Mutations in a Minibinder Against an Imm7 Family Immunity Protein

The target is an Imm7 family immunity protein from Streptomyces.

Target sequence: MFEYHGWITVRESAAADNDEQPRLRQIADELRLRIALMDSPYEHVAEVAPGSYGLLHVRDDEDPGHENEVRVLRLVRGRITQHTETLLSPCIPTVEDPFTG
Starting binder, the first baseline: GNILQIIERGSLSIDDDGNLVIKRAITIFIIDDDGTMTAYPYEMTITINPNDDDDDDDEERRRRLLRRLLRMFPGQRRFLRRLLRRFFRRRR

The predicted pose of the binder on its target:
Amino acid sequence: MFEYHGWITVRESAAADNDEQPRLRQIADELRLRIALMDSPYEHVAEVAPGSYGLLHVRDDEDPGHENEVRVLRLVRGRITQHTETLLSPCIPTVEDPFTG
Amino acid sequence: GNILQIIERGSLSIDDDGNLVIKRAITIFIIDDDGTMTAYPYEMTITINPNDDDDDDDEERRRRLLRRLLRMFPGQRRFLRRLLRRFFRRRR
């Protein structure tokens, strides 16, 4: 199954003034529309709120030859980078400690 | 200042009928200057039947679906291509 989970913290610039609530409301409304259109919130946030940070983890344990790969999208200071990590061997032993009941 | 946070999780799977099932759960949090938190949850399930009445061939349908999914998962082209290759092979 292909699974993903992640989070974003949207940060206004350090110079933000007291009227930032309309800006955050506007960003939230834009994100709602993009989510309904199956868009990534990570790219939009990177563009409009460069003080933001977040992570997205993606894996598919049914992908032949790639079942242990975890792909990480990282949002830091308005930049998106992508990383691939490989989980070590499955937890179920096949040769080391056979179950004897 | 105010804070806006997003938490997202979901899955893409192929059901027993050969449909692509996309599940997405997203919560948007707004935290005001006085510390009040408001949460806006959104859940959706999208089911895509590859055998819908469409004159396009399988390759055009696959390409179109890949473009839609890349908007959700930019930079995951190889991963999504493998998923969709399994999707169109298993839908029989």

All structures and binding effects described here are computed, by predicting the complex and judging its interface, and none is measured.

Trial 1. Problem: Q76, in a binder loop, packs against the target's R71 and hydrogen-bonds to its Q82. R82, in helix 2, pairs with the target's D63 and also touches H66. What do Q76E and R82I do together? Solution: Predicted binding stays about the same, so the baseline is kept; only mutations predicted to strengthen binding are carried forward. E76 forms a salt bridge with the target's R71 and reaches F2, while I82 has no steady contact. The new pairing of opposite charges may offset the one lost at position 82.

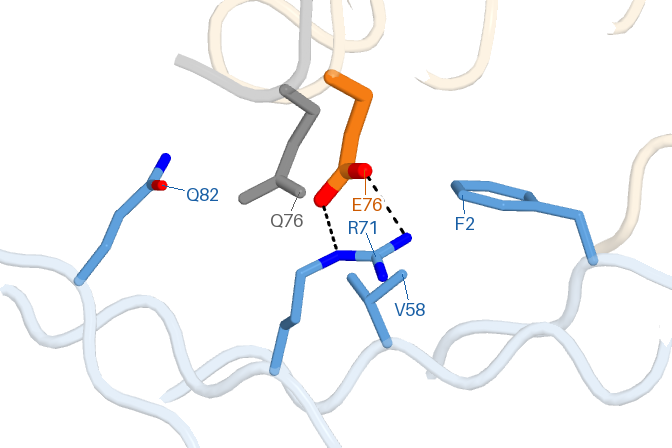
Close-up of Q76E near the target's F2, V58, R71 and Q82, with the old side chain gray, the new one orange and the target's residues blue. Throughout, dashed lines are the polar contacts of just the one model drawn; some don't hold up in repeat predictions, and the text doesn't count them.

Trial 2. Problem: I26, in strand 2, packs against the target's I35. R71, in helix 1, pairs with D39 and bonds to S40 through its backbone. F73, in a loop, covers F2 and Y4. How do I26F, R71L and F73Y fare? Solution: The trio is predicted to weaken binding, and the baseline stays. F26 keeps I35 and adds P41, but L71 keeps only the backbone bond, and Y73 trades contact with F2 for a hydrogen bond to Y4. Leucine has no charge to pair with D39, a likely part of the loss, though the three effects can't be separated.

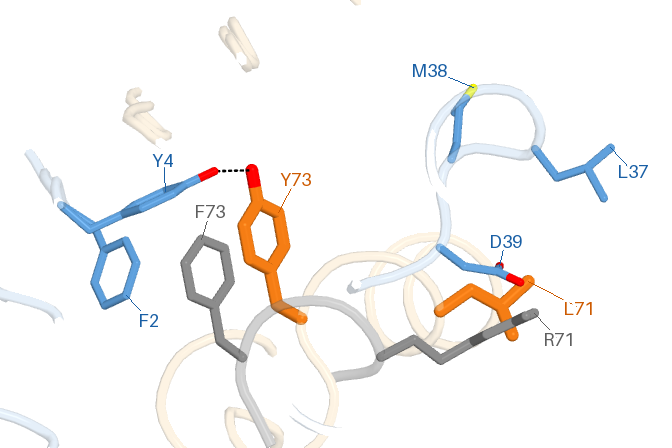
Close-up of R71L and F73Y near the target's F2, Y4, L37, M38 and D39.

Trial 3. Problem: D32, in strand 2, hydrogen-bonds to the target's Q21. R86, in helix 2, forms salt bridges with D60 and D63 and packs against E62. What follows from D32T and R86Y? Solution: Binding is predicted to hold about level, and neither mutation is kept. T32 and Y86 both lack steady target contacts. Small gains elsewhere, such as a hydrogen bond from the binder's E8 to the target's Y4, may compensate, but the contacts don't fully explain the result.

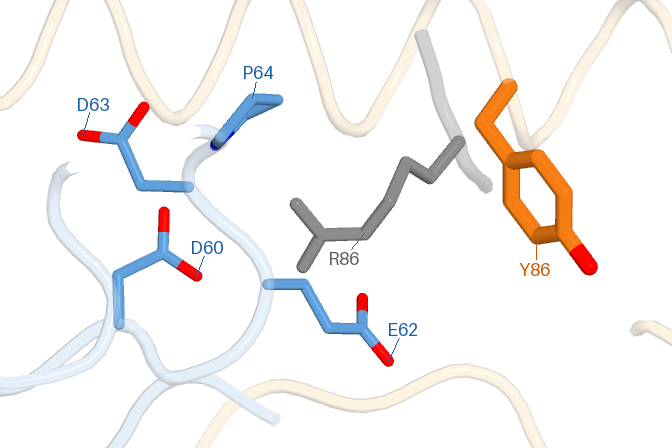
Close-up of R86Y near the target's D60, E62, D63 and P64.

Trial 4. Problem: Y42, in strand 3, hydrogen-bonds to and packs against the target's R32. I3, in strand 1, only approaches L24, and I30, in strand 2, lies near Q21, R25 and A28 without settling on them. What do I3S, I30L and Y42I do? Solution: Together they are predicted to strengthen binding, and all three join the baseline. I42 still covers R32 and now reaches I35; L30 packs against L24 and R25; S3 gains nothing direct. The binder's N2 also gains hydrogen bonds to Q21. Greasy side chains probably suit I35 and L24, but no single mutation can take the credit.

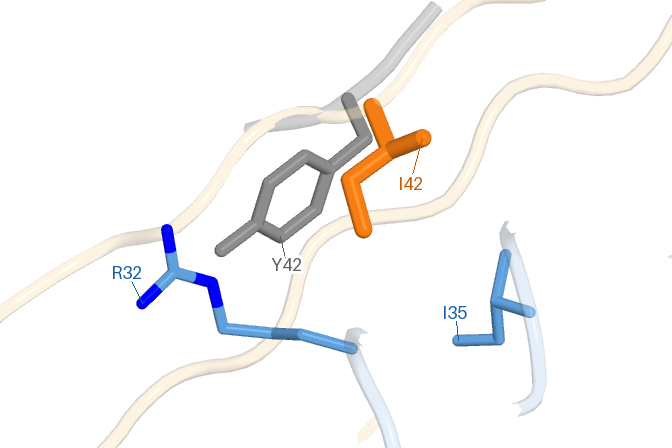
Close-up of Y42I near the target's R32 and I35.

Trial 5. Problem: G10, in strand 1, pairs backbone to backbone with the target's Y4, and I26 again sits against I35. Can larger side chains, G10M and I26Y, be accommodated? Solution: This pair is predicted to weaken binding, so the baseline stands. M10 keeps the backbone pairing and touches Y4's side of the interface more fully, while Y26 adds P41 to I35. Since both mutated positions gain contacts, the contacts don't explain the drop.

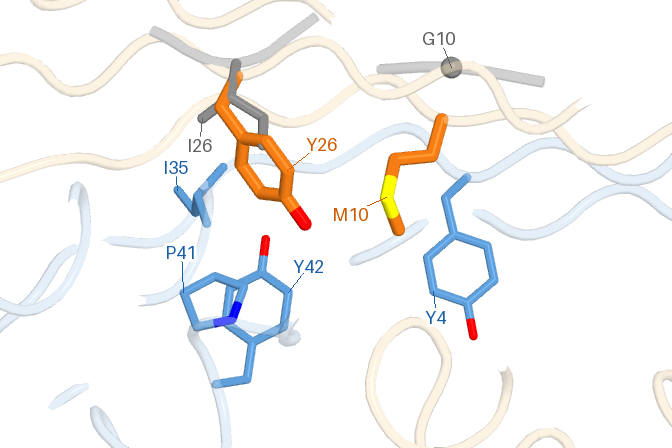
Close-up of G10M and I26Y near the target's Y4, I35, P41 and Y42.

Trial 6. Problem: R68, in helix 1, has no steady target contact, and G75, in a loop, only comes near the target's Q82. What happens with R68L and G75R? Solution: Binding is predicted to strengthen, and both mutations enter the baseline. L68 packs against M38. R75 forms a salt bridge with E43, lies against L73 and I80, and bonds to Q82 through its backbone. Arginine's positive charge suits E43, a plausible source of the gain, though L68 may contribute too.

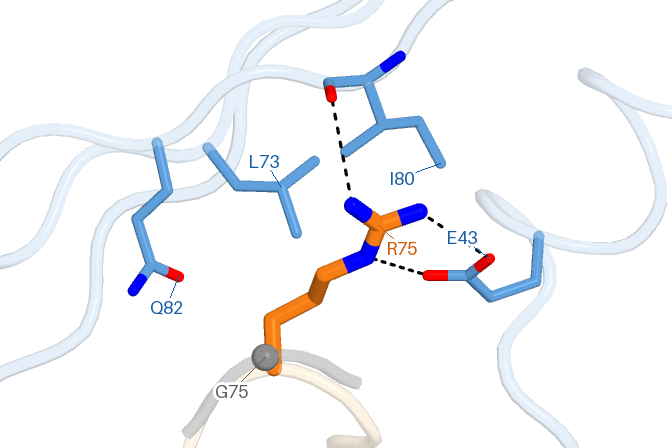
Close-up of G75R near the target's E43, L73, I80 and Q82.

Trial 7. Problem: E8, in strand 1, touches the target's Y4 and P41 and pairs with G6 through its backbone. R24, in strand 2, hydrogen-bonds to the backbones of I35 and D39. What do E8K and R24P change? Solution: Very little, by prediction, and the baseline is unchanged. K8 keeps G6 and Y4, adds Y42 and L56, and hydrogen-bonds to S40; P24 loses both of arginine's hydrogen bonds. The new lysine contacts may make up for that loss.

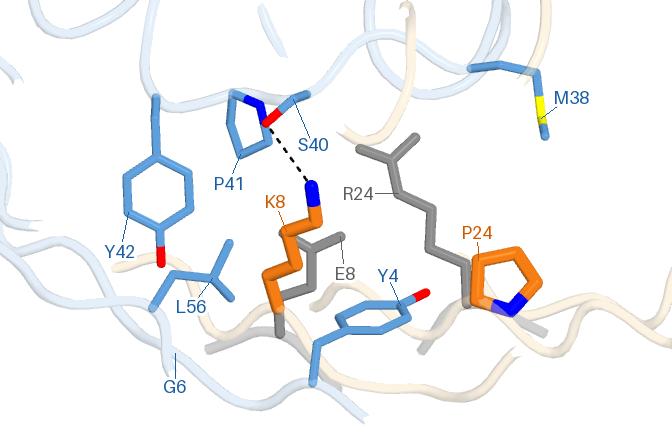
Close-up of E8K and R24P near the target's Y4, G6, M38, S40, P41, Y42 and L56.

Trial 8. Problem: L4, in strand 1, pairs with the target's V10 through its backbone and packs against V10, L24, I27 and A28. L30 covers L24 and R25, and M72, in helix 1, sits on M38 with a backbone bond. How do L4F, L30V and M72R perform? Solution: They are predicted to weaken binding, and none is kept. F4 keeps every contact and adds L31, and R72 holds on to M38, but V30 loses its firm contacts and N2 loses its hydrogen bonds to Q21. Valine is smaller than leucine, which may be why position 30 reaches less.

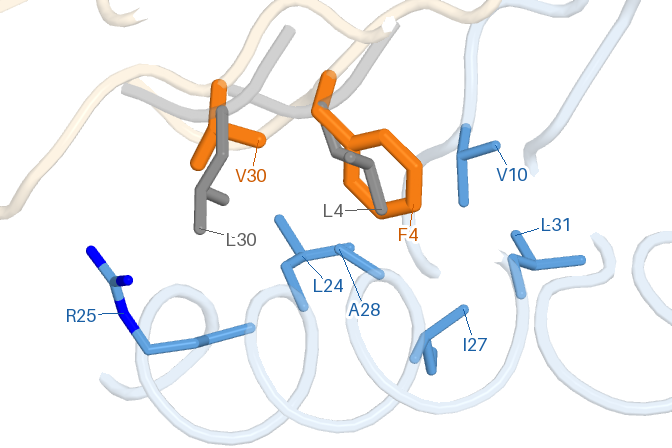
Close-up of L4F and L30V near the target's V10, L24, R25, I27, A28 and L31.

Trial 9. Problem: P74, in a loop, touches the target's S40 and E43, while F79, in helix 2, covers F2, V58 and R71. What is the effect of P74Y with F79Q? Solution: The two are predicted to weaken binding, leaving the baseline in place. Y74 exchanges S40 for I80, and Q79 loses V58. A polar glutamine is likely a poorer partner for F2 and V58 than an aromatic ring, though P74Y may share the blame.

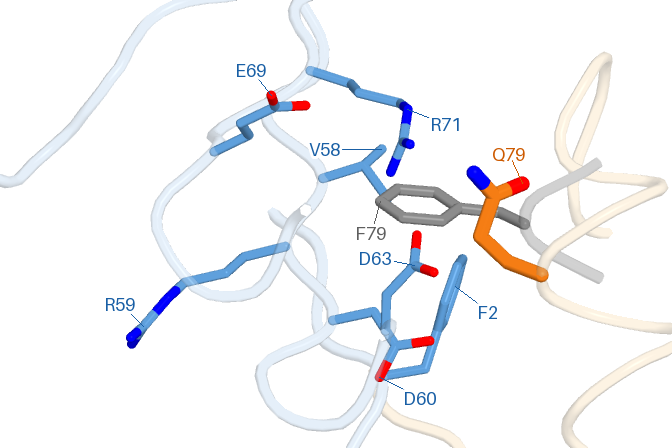
Close-up of F79Q near the target's F2, V58, R59, D60, D63, E69 and R71.

Trial 10. Problem: M72 packs against the target's M38 and bonds to its backbone, and F79 covers F2, V58 and R71. What do M72L and F79Y do? Solution: Predicted binding is about unchanged, and the baseline remains. L72 still covers M38 but lacks the backbone bond. Y79 keeps all of phenylalanine's contacts and adds a hydrogen bond to the backbone of D60. Keeping an aromatic ring here probably preserves the fit.

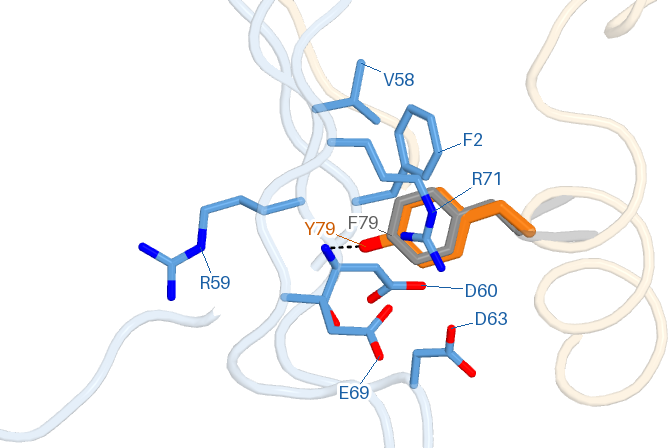
Close-up of F79Y near the target's F2, V58, R59, D60, D63, E69 and R71.

Trial 11. Problem: R71 pairs with the target's D39, hydrogen-bonds to the backbone of L37 and bonds to S40 through its own backbone. L80, in helix 2, packs against F2. What do R71L and L80Q cost or gain? Solution: Neither, on balance: binding is predicted to stay about level, and the baseline stays too. L71 retains only the backbone bond, and Q80 has no steady contact. A new salt bridge between the binder's R78 and the target's D63 may compensate.

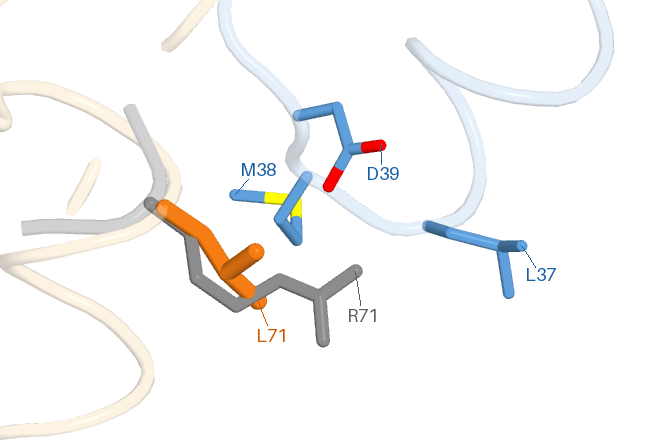
Close-up of R71L near the target's L37, M38 and D39.

Trial 12. Problem: R24 hydrogen-bonds to the backbones of the target's I35 and D39, and F79 covers F2, V58 and R71. How do R24M and F79L compare? Solution: They are predicted to bind about as well as the baseline, which is retained. M24 merely approaches Y4 and I35; L79 keeps F2 and R71 but swaps V58 for D63. Leucine is still hydrophobic, which may be enough beside F2.

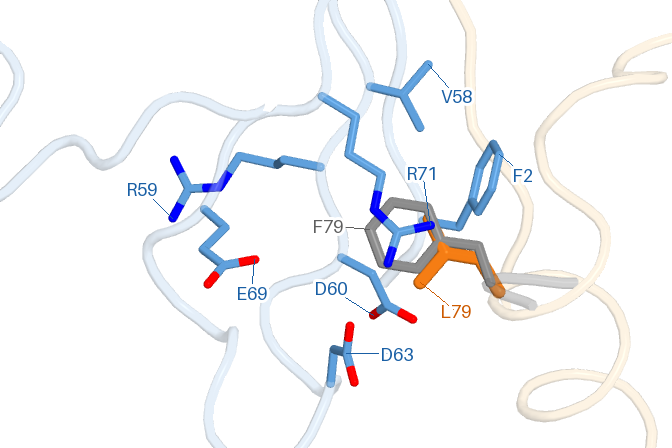
Close-up of F79L near the target's F2, V58, R59, D60, D63, E69 and R71.

Trial 13. Problem: L4 fills the space by the target's V10, L24, I27 and A28, and Q76 touches V58 and hydrogen-bonds to Q82. What if both shrink, as L4V and Q76S? Solution: Binding is predicted to weaken, and the baseline holds. V4 keeps its backbone pairing but loses I27 and A28, and S76 has no steady contact. Smaller side chains reaching fewer target residues is the likely reason.

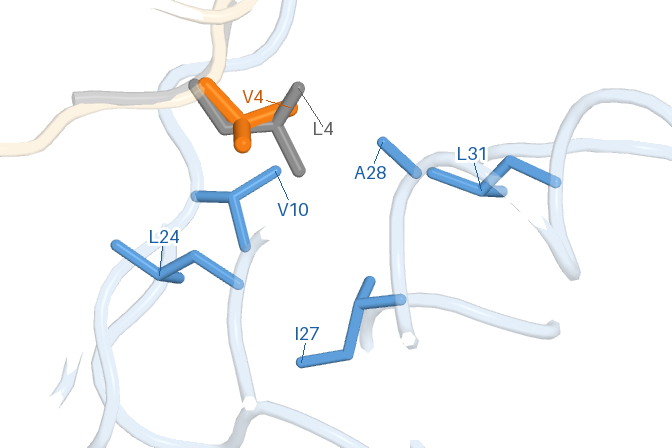
Close-up of L4V near the target's V10, L24, I27, A28 and L31.

Trial 14. Problem: E8 touches the target's Y4 and P41, F73 covers F2 and Y4, and R75 pairs with E43 while lying against L73 and I80. What do E8H, F73M and R75I do? Solution: The set is predicted to weaken binding and is dropped. H8 hydrogen-bonds to Y4 and gains Y42 but loses P41; M73 keeps only Y4; I75 moves to F2 and Y4. Isoleucine can't form a salt bridge with E43, which probably contributes.

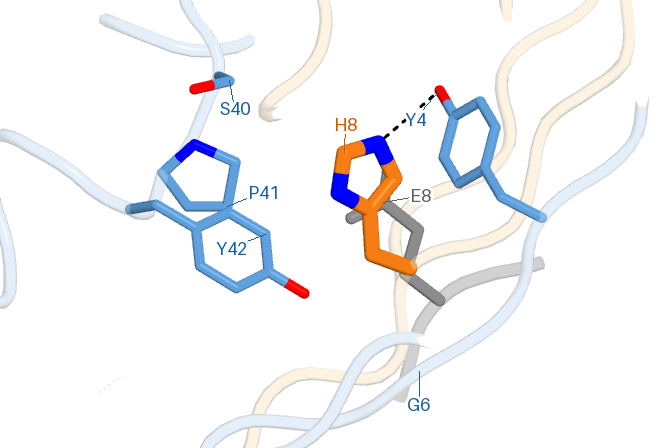
Close-up of E8H near the target's Y4, G6, S40, P41 and Y42.

Trial 15. Problem: N2, in a loop, hydrogen-bonds to the target's Q21 and packs against L24. L12, in strand 1, covers F2, and I26 covers I35. What follows from N2E, L12A and I26Q? Solution: A weaker complex is predicted, so the baseline persists. A12 and Q26 keep their partners, but E2 only packs against Q21, without hydrogen bonds. That loss is a likely factor, though the other two can't be cleared.

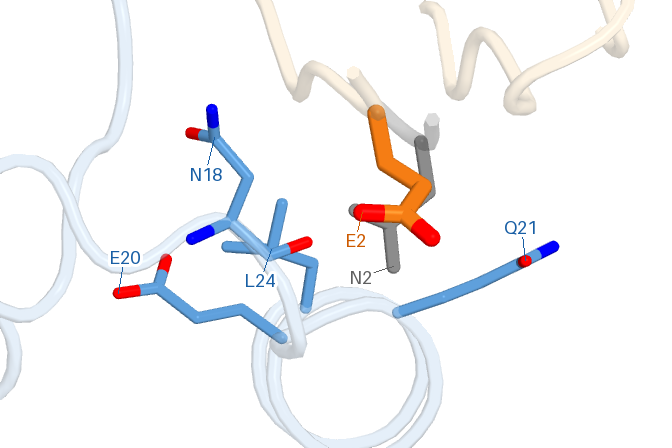
Close-up of N2E near the target's N18, E20, Q21 and L24.

Trial 16. Problem: L12 covers the target's F2, Q76 touches V58 and bonds to Q82, and F79 covers F2, V58 and R71. What do L12I, Q76R and F79Y do together? Solution: Predicted binding barely moves, and the baseline is kept. I12 matches leucine's contacts. R76 sits against the target's R71, a like charge, while Y79 hydrogen-bonds to D60. The tyrosine's bond may offset the arginine's poor placement.

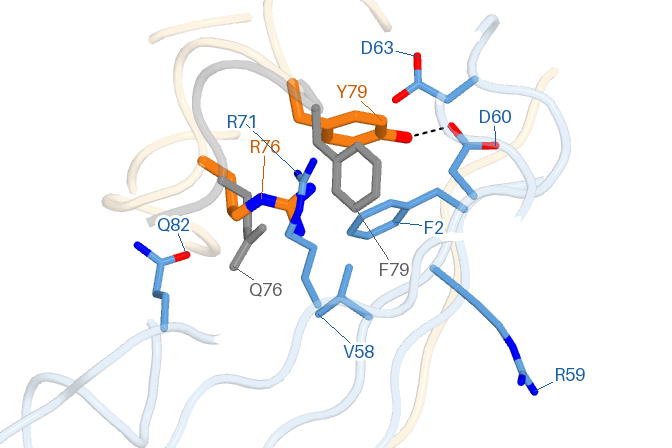
Close-up of F79Y and Q76R near the target's F2, V58, R59, D60, D63, R71 and Q82.

Trial 17. Problem: I22, in strand 2, has no steady target contact, Q76 touches V58 and bonds to Q82, and R86 pairs with D60 and D63. What happens with I22S, Q76I and R86E? Solution: The three are predicted to weaken binding, and none is adopted. S22 still touches nothing, I76 gains F2 but loses the bond to Q82, and E86 has no steady contact. A negative charge near D60, E62 and D63 is probably unfavorable.

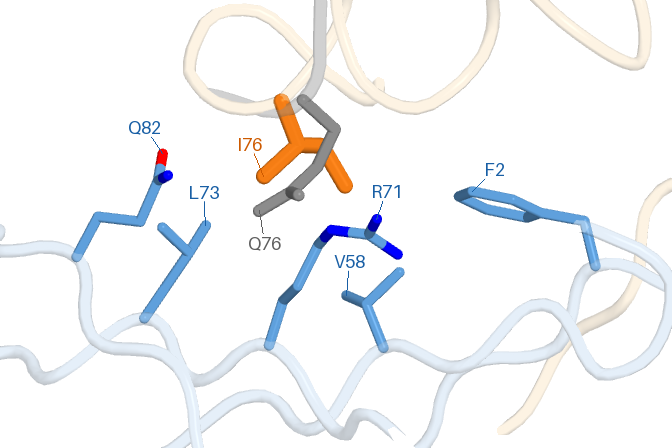
Close-up of Q76I near the target's F2, V58, R71, L73 and Q82.

The best design overall is the baseline set in trial 6, carrying I3S, I30L, Y42I, R68L and G75R. It is predicted to bind far more strongly than the starting design.

Final binder: GNSLQIIERGSLSIDDDGNLVIKRAITIFLIDDDGTMTAYPIEMTITINPNDDDDDDDEERRRRLLRLLLRMFPRQRRFLRRLLRRFFRRRR

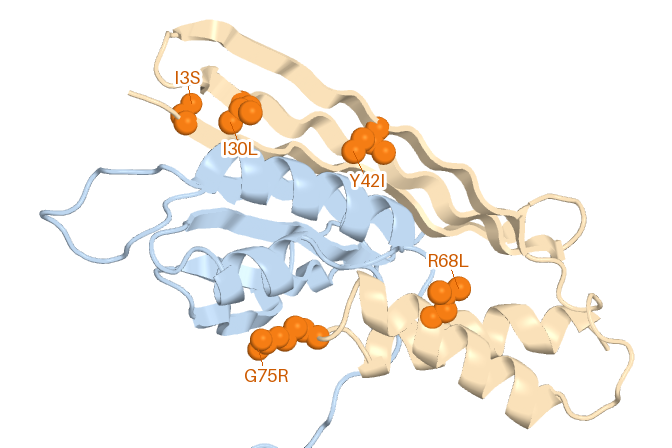
The whole final complex, with the target pale blue, the binder pale orange and the side chains that differ from the start shown as orange spheres.

What this target wants from a binder, as far as the predictions favor anything, is a hydrophobic strand edge, a greasy cover over F2 and well-placed positive charge. Most mutations come in groups, so these lessons stay tentative.

Along the strands, leucine at position 4 is favored against V10, L24, I27 and A28; both valine and phenylalanine appear only in weaker sets. Isoleucine at 26 likewise outlasts phenylalanine, tyrosine and glutamine, and leucine at 30 and isoleucine at 42 belong to a set that helps. At position 2, asparagine's bonds to Q21 look worth keeping.

Over F2, position 79 accepts phenylalanine, tyrosine or leucine, while glutamine appears in a weaker set. Phenylalanine at 73 is the safer choice over tyrosine or methionine.

For charge, arginine at 75 suits E43, and arginine at 86 suits the acidic D60, E62 and D63. Tyrosine at 86 is tolerated in one pair, but glutamate there is best avoided. Positions 24 and 76 are more forgiving: 24 tolerates proline or methionine, and 76 tolerates glutamate or arginine in some combinations. Arginine at 71 gives mixed results when replaced by leucine, so its salt bridge with D39 may help without being essential.